# Nanobody variants against the nucleoid-associated protein YbaB

The starting design was a nanobody (VHH) modelled against YbaB, a nucleoid-associated protein from Mycobacteriaceae. Its CDR1 lay across the target's strands, while CDR3 followed a strand edge and reached the neighbouring helices.

Target sequence: MSEASQTEDAATVFASLDDHGKRAFCEQELDDIYDGLDKLIQAISGIKVLAEDPDGVIQLTVGCDGRLIKLWIDPGATNRFTHLVLEQKFNQTMRDALDEVARARSEMNASAVNYLPPN

Starting nanobody: EVQLVESGGGLVQPGGSLRLSCAASGFTLGGLWIIGWVRRAPGKGEELVAYIELGDGSTWYADSVKGRFTISADISKNTAYLQMNSLRVEDTAVYYCARVEHFYRDLPEFKYWGQGTLVTVSS

A model of the two together, with the target as the first chain:
């Protein structure tokens, strides 16, 4: 079934309605669109990424907006590494987590059409 | 390299018990990591069975297994466990251990998986 065929079917139905029916049809279409957008927003808002440095001493969770939600540092880390090295590990782990969040958001945005009614 | 190896599956009669193990390597169980068990039964899709948040020990269980299954971890052995009691025929499945990489729509999304261990419950 072609995209043009779907459009004609919707326009034909709409044209056959009285003023009350046309208003109700438009209200339903808007409700369907808002429902689809709300589902997409909820899916994106639920993105969280857990990341760890290669030595396993810094772990963090980053949310969909790029903010740090949780941070864990191995209690023995300051016996193994200076604060400058730990800072470098944190910054790199954070950059890696942010890249993964961006990738997950991009994949979700690419599927946004699935949340809209076909019309 | 992150690896998870499951063991402990087998054949058991209804009402019996099994303990599955998930040995981790390439990362330390602990901190913020979340480990879960997923099962795949014949003719059914994947079902999230349980997970444990290692930072605070918080657990979650599917309704189908609540009260019968217990997830735990021994950080000193870098191993997670699923104790399965009062087993039923419908628990027959291949059980996979996995580590959560992200949450998607507030549901865990697992990336690193073991090879699975078969649990068969039959008379």
């Amino acid at each position: 079934m072609s995209e043009a065929s779907q459009t004609e079917d919707a326009a034909t139905v709409f044209a056959s309605l009285d003023d009350h029916g046309k208003r109700a049809f438009c209200e339903q279409e808007l409700d369907d669109i808002y429902d689809g957008l709300d589902k997409l927003i909820q899916a994106i808002s639920g993105i969280k990424v857990l990341a760890e440095d290669p030595d396993g001493v810094i772990q963090l969770t980053v949310g969909c907006d790029g903010r740090l939600i949780k941070l864990w540092i191995d209690p023995g880390a300051t016996n193994r590494f200076t604060h400058l090295v730990l800072e470098q590990k944190f910054n790199q782990t954070m950059r890696d987590a942010l890249d993964e969040v961006a990738r997950a958001r991009s994949e979700m945005n690419a599927s946004a059409v699935n949340y809209l009614p076909p019309n | 390299e992150v690896q998870l190896v499951e063991s402990g599956g087998g054949l058991v009669q209804p009402g019996g018990s099994l303990r599955l193990s998930c040995a981790a390597s390439g990362f330390t169980l602990g901190g913020l990591w979340i480990i879960g068990w997923v099962r795949r039964a014949p003719g059914k899709g994947e079902e999230l069975v349980a997970y444990i948040e290692l930072g605070d020990g918080s657990t979650w269980y599917a309704d189908s297994v609540k009260g019968r299954f217990t997830i735990s971890a021994d950080i000193s052995k870098n191993t997670a466990y699923l104790q399965m009691n009062s087993l039923r025929v419908e628990d027959t499945a291949v059980y996979y251990c996995a580590r959560v990489e992200h949450f998607y729509r507030d549901l865990p999304e697992f990336k690193y998986w073991g090879q699975g261990t078969l649990v068969t419950v039959s008379s």

Numbering is sequential along each chain and follows no antibody scheme. In CDR1, L32 sat among target Q59, L60, K70, L71 and W72, with W33 beside it on target L50, E52 and Q59. E53 of CDR2 formed a salt bridge with target K70. In CDR3, E101 and F103 made backbone hydrogen bonds to target L50 and K48, respectively, while H102, Y104 and R105 met the helices at target E100, M108 and A43.

All structures here were predicted, and every change in binding was computed from them rather than measured. Each mutant was compared with the baseline, the best design up to that point.

## 1. R105N

R105, in the binder's CDR3, rested against target A43 in a helix. Replacing it with asparagine left predicted affinity about the same, and the baseline stood. N105 still touched A43, which suggests that this contact needed neither the length nor the charge of arginine.

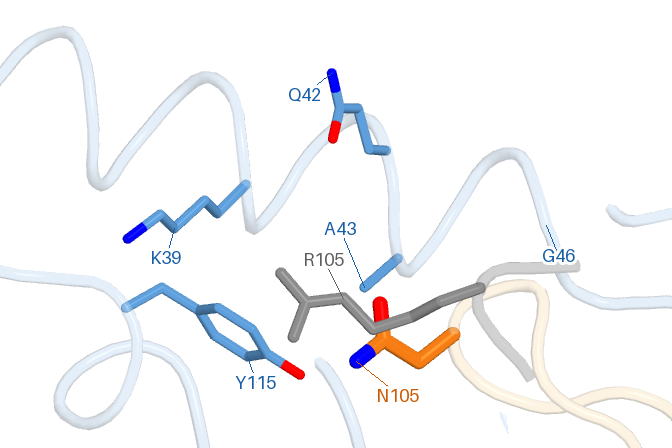
R105N near target K39, Q42, A43, G46 and Y115, with the old side chain in gray, the new one in orange and target residues in blue. Each close-up shows one of several predicted models, with close polar atoms joined by dashes; the text goes by what most predictions agree on, which may be fewer bonds.

## 2. L32Q

This edit put glutamine in place of CDR1's L32, which contacted target Q59, L60, K70, L71 and W72 and made a backbone hydrogen bond to Q59. The mutant was predicted to bind more weakly and was dropped. It could not be placed reliably on the target, but a polar amide plausibly suits this largely nonpolar contact less well than leucine.

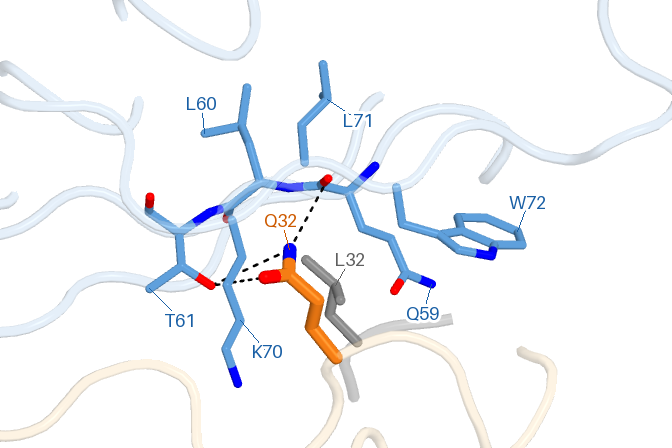
L32Q among target Q59, L60, T61, K70, L71 and W72.

## 3. D106N

D106 in CDR3, which only grazed target G46, became its uncharged counterpart, asparagine. Predicted affinity hardly moved, so aspartate stayed. N106 formed a main-chain hydrogen bond with the backbone of G46, but that bond and the loss of charge together brought no evident benefit.

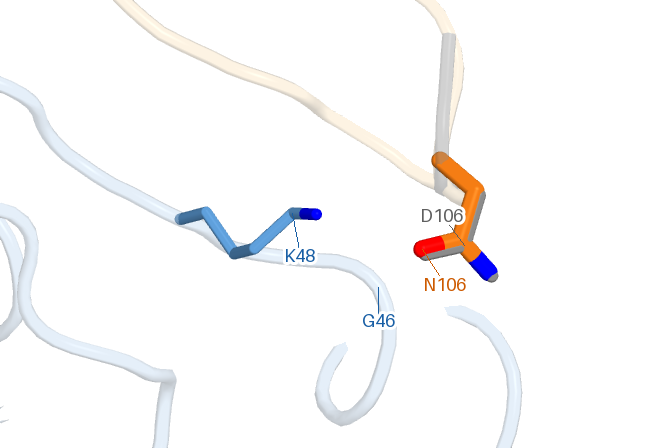
D106N beside target G46 and K48.

## 4. G31I

Isoleucine replaced G31, a CDR1 residue in faint contact with target Q59 and W72. Predicted affinity was lower, and glycine was retained. No dependable pose emerged to show why. A branched side chain may have crowded the target, or the loop may need a backbone shape that glycine adopts more easily.

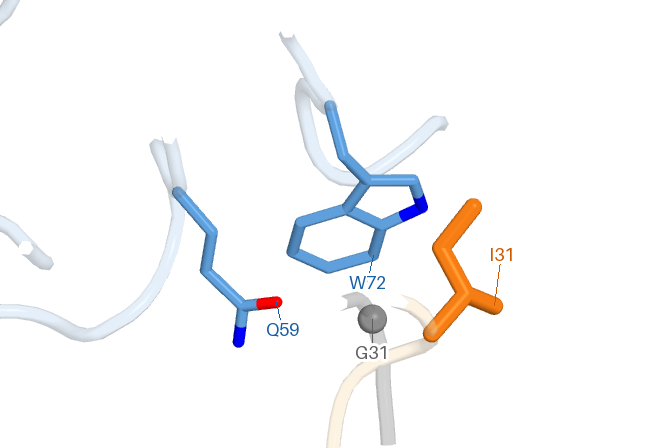
G31I next to target Q59 and W72.

## 5. L32A

The binder's L32 was cut back to alanine, removing most of the side chain that lay between target Q59, L60 and the K70 to W72 stretch. This mutant was predicted to bind more weakly and was set aside. Its placement was uncertain. Since alanine is also nonpolar, the position probably needs enough bulk to fill the site as well as hydrophobic character.

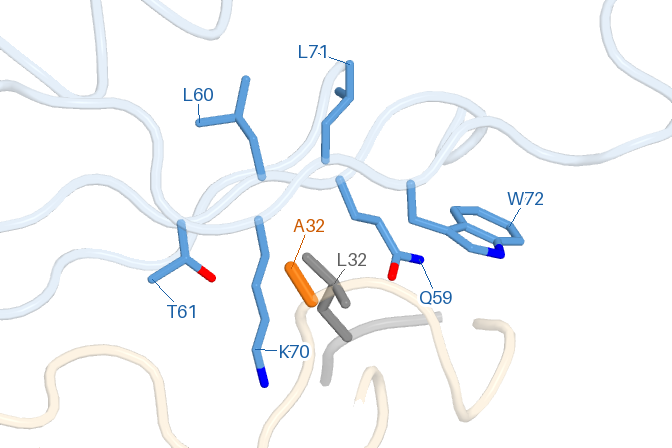
L32A with target Q59, L60, T61, K70, L71 and W72.

## 6. E101L

E101 in CDR3, whose backbone hydrogen-bonded to that of target L50, was changed to leucine. There was no appreciable change in predicted affinity, and the edit was not kept.

The pose shifted, however, leaving L101 only brushing L50. Binder L32 lost contact with target L71, binder E53 lost its salt bridge to target K70, and binder H102 lost its hydrogen bond to target E100. The contacts do not explain why these losses cost so little.

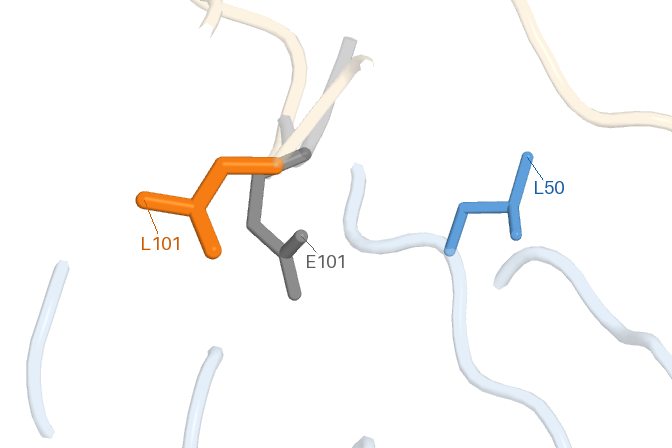
E101L alongside target L50.

## 7. R105A

Alanine replaced the binder's R105, which leaned on target A43. The mutant was predicted to bind about as tightly as the baseline, which stayed in place. A105 kept the contact and added a backbone hydrogen bond to A43, while binder W33 lost its hydrogen bond to target E52. These changes may have offset each other, or each may have mattered little.

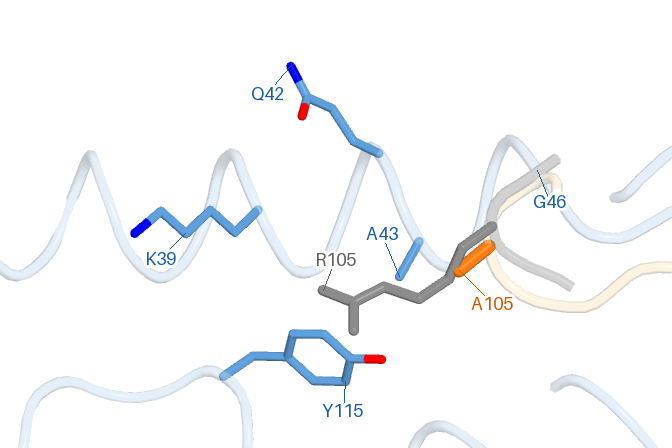
R105A near target K39, Q42, A43, G46 and Y115.

## 8. L32F

Phenylalanine was tried at binder position 32, where leucine nestled against target Q59, L60, K70, L71 and W72. Predicted affinity was lower, so leucine remained. The modelled complex was too uncertain to interpret, but the rigid ring may have been too large. With polar, smaller and larger replacements all faring worse, the site appeared to favor leucine's particular size and shape.

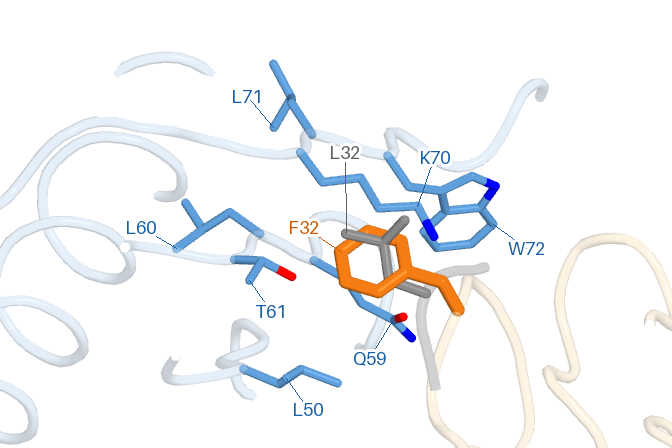
L32F among target L50, Q59, L60, T61, K70, L71 and W72.

## 9. H102R

H102 in CDR3 touched target V49 and E100 and hydrogen-bonded to the latter. Changing it to arginine left predicted affinity essentially level, and the baseline was unchanged.

R102 stayed against V49 and formed salt bridges with target E100 and E107. Elsewhere, binder R105 gained packing and a hydrogen bond with target Y115, and binder D106 gained a backbone hydrogen bond to target G46. The added contacts gave no clear advantage in this setting, perhaps because surface charges must shed water to pair.

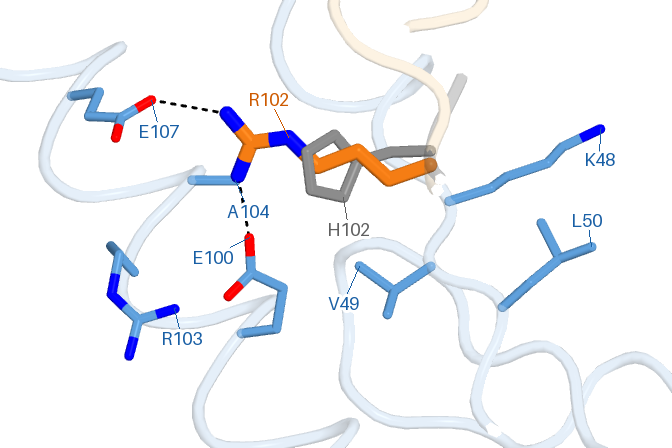
H102R with target K48, V49, L50, E100, R103, A104 and E107.

## 10. G31A

Alanine added just a methyl group to the binder's G31, which lay at the fringe of target Q59 and W72. The mutant was predicted to bind more weakly and was discarded. As with isoleucine, no trustworthy pose was obtained. That even a methyl group was unfavorable suggests either very little room or a backbone conformation that depends on glycine.

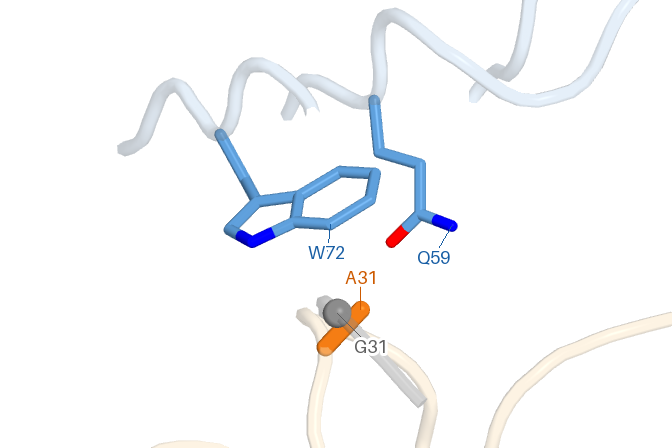
G31A beside target Q59 and W72.

## 11. W33H

W33 in CDR1 lay over target L50, E52 and Q59 and hydrogen-bonded to E52. With histidine in its place, predicted affinity was higher, and this mutant became the baseline.

H33 kept the hydrogen bond to E52 and the contact with Q59 but no longer packed against L50 or E52. The binder's R99, in CDR3, gained a salt bridge to target E52. The smaller ring may have preserved the useful polar contact while letting arginine approach the same carboxylate.

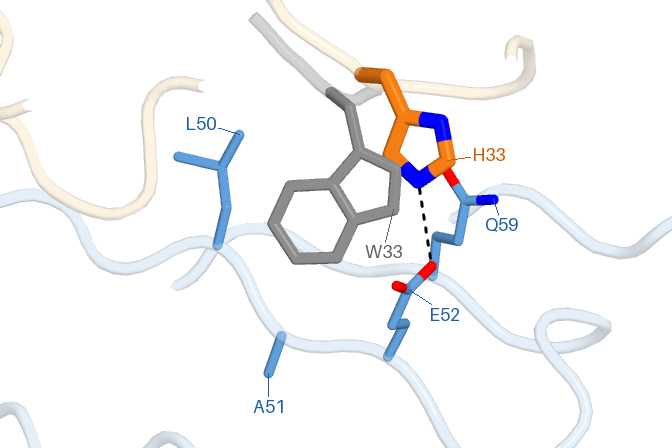
W33H against target L50, A51, E52 and Q59.

## 12. I34V

On the baseline carrying W33H, CDR1's I34 touched target L50 and was shortened to valine. Predicted affinity was little changed, so isoleucine stayed. V34 also reached L50, suggesting that either branched hydrophobic side chain could serve there.

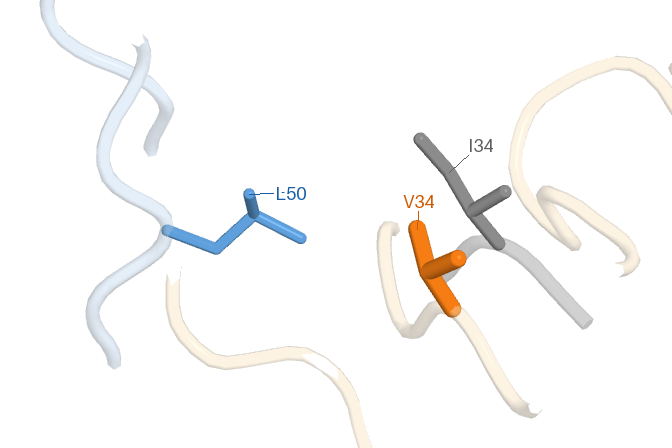
I34V next to target L50.

## 13. H102R

Arginine again replaced the binder's H102, now with H33 present. The histidine at 102 had still contacted target V49 and hydrogen-bonded to target E100. This time the mutant was predicted to bind more tightly, and the edit was carried forward with W33H.

R102 rested on V49 and formed salt bridges with target E100 and E107. A long, positive side chain suits these glutamates, which lie about two helical turns apart. Yet the same bridges appeared in mutant 9 without a gain, so they cannot be the whole explanation. The benefit seemed to depend on W33H, for reasons the contacts do not settle.

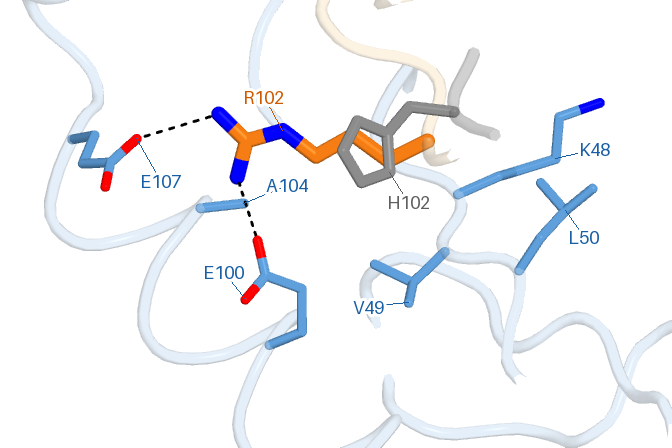
H102R with target K48, V49, L50, E100, A104 and E107.

## 14. Y104L

Leucine replaced Y104 of CDR3, which in this baseline lay against target A104 and M108 on a helix. Predicted affinity was higher, and Y104L joined W33H and H102R in the baseline.

L104 touched the same target residues, so no new partner accounted for the gain. Alanine and methionine offer a nonpolar surface, which a compact aliphatic side chain may fit better than tyrosine's flat ring and polar hydroxyl.

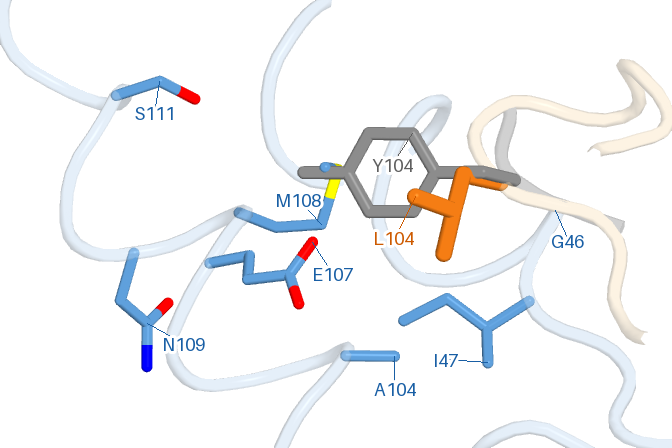
Binder Y104L among target G46, I47, A104, E107, M108, N109 and S111.

## 15. R105G

The binder's R105, now touching target M108 as well as A43, was reduced to glycine. The mutant was predicted to bind about as well as the baseline and was not adopted. G105 traded those packing contacts for a backbone hydrogen bond to A43, and binder D106 lost its backbone bond to target G46. Together with the asparagine and alanine results, this suggested that the arginine side chain contributed little.

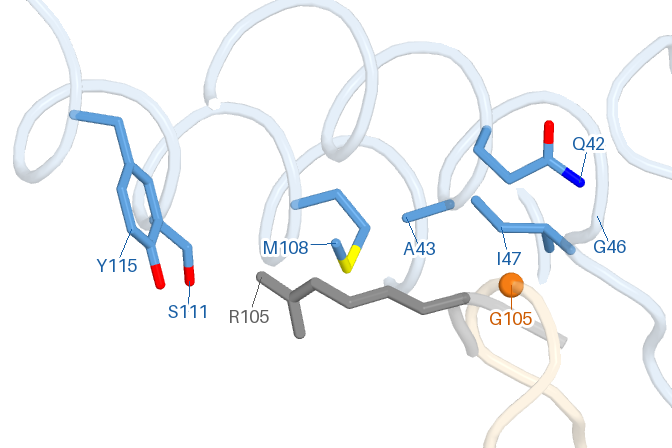
R105G near target Q42, A43, G46, I47, M108, S111 and Y115.

## 16. I34V

Valine was retried at the binder's I34, still against target L50, with R102 and L104 now present. Again predicted affinity held steady, and isoleucine was kept. V34 maintained the L50 contact, while binder L104 lost touch with target A104, apparently at little cost.

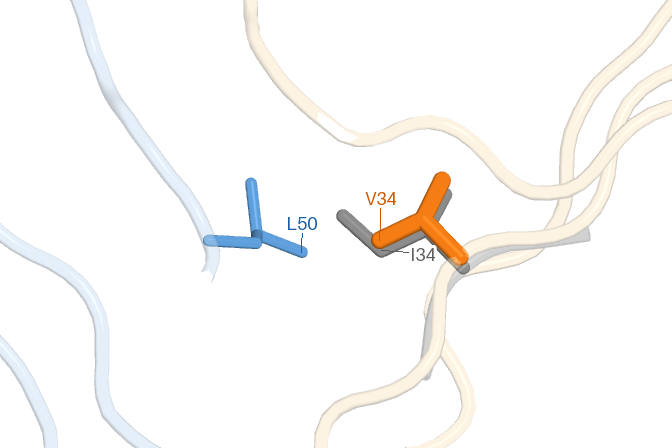
I34V beside target L50.

## 17. D106Y

Tyrosine replaced D106 in CDR3, which in this baseline shared a backbone hydrogen bond with target G46. Predicted affinity stayed roughly where it was, and the baseline was retained. Y106 preserved the bond and packed against target S45 and G46, while binder L104 lost its contact with target A104. An interaction made through the main chain could explain why aspartate, asparagine and tyrosine were all tolerated.

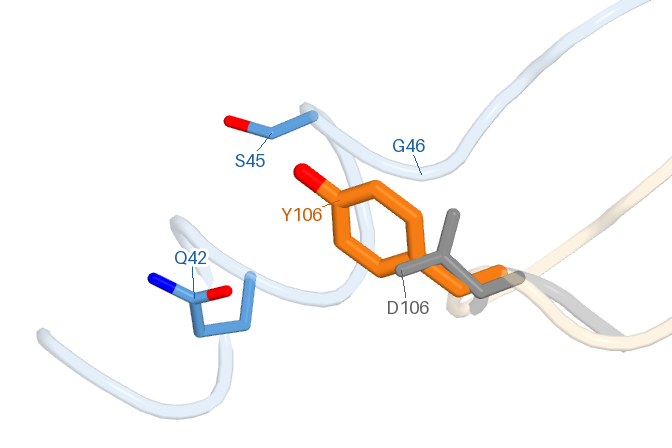
D106Y alongside target Q42, S45 and G46.

## 18. I34F

The binder's I34, resting on target L50, was enlarged to phenylalanine. This mutant was predicted to bind more weakly and was not kept. F34 still contacted L50, and binder L104 lost contact with target A104. That loss also occurred in mutants 16 and 17 without a penalty, so it is an unlikely cause. More plausibly, the ring fitted poorly in a space suited to isoleucine or valine.

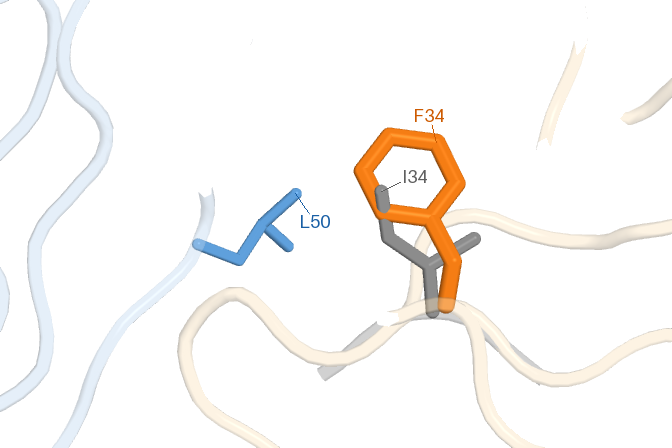
I34F against target L50.

## The best design and what YbaB wants from a binder

The best design was mutant 14, combining W33H, H102R and Y104L. Its predicted affinity was far higher than that of the starting design, and its interface was modelled with confidence.

Final nanobody: EVQLVESGGGLVQPGGSLRLSCAASGFTLGGLHIIGWVRRAPGKGEELVAYIELGDGSTWYADSVKGRFTISADISKNTAYLQMNSLRVEDTAVYYCARVERFLRDLPEFKYWGQGTLVTVSS

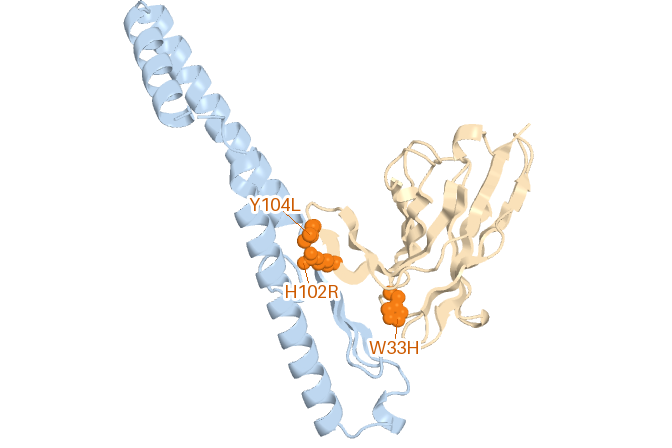
The whole final complex, with the target in pale blue, the binder in pale orange and the side chains that differ from the start as orange spheres.

On the target's strands, the predictions favor a closely fitted CDR1. That means glycine at binder position 31, leucine at 32 against target Q59, L60 and K70 to W72, and isoleucine or valine at 34 against target L50. Histidine is preferred to tryptophan at 33, where it shares target E52 with binder R99. The salt bridge from binder E53 to target K70 persisted in the best design, though that binder position was never edited.

In CDR3, the predictions favor leucine at 104 against target A104 and M108, and arginine at 102 facing target E100 and E107, the latter helping only once H33 was present. Binder E101 and F103 pair with the backbone of target L50 and K48, although the bond at 101 was lost in one mutant without a clear penalty. Binder positions 105 and 106 accepted every replacement tried and rewarded none.

The edits to avoid, by these predictions, all lie in CDR1: adding a side chain at 31, making 32 polar, smaller or aromatic, and placing a bulky ring at 34.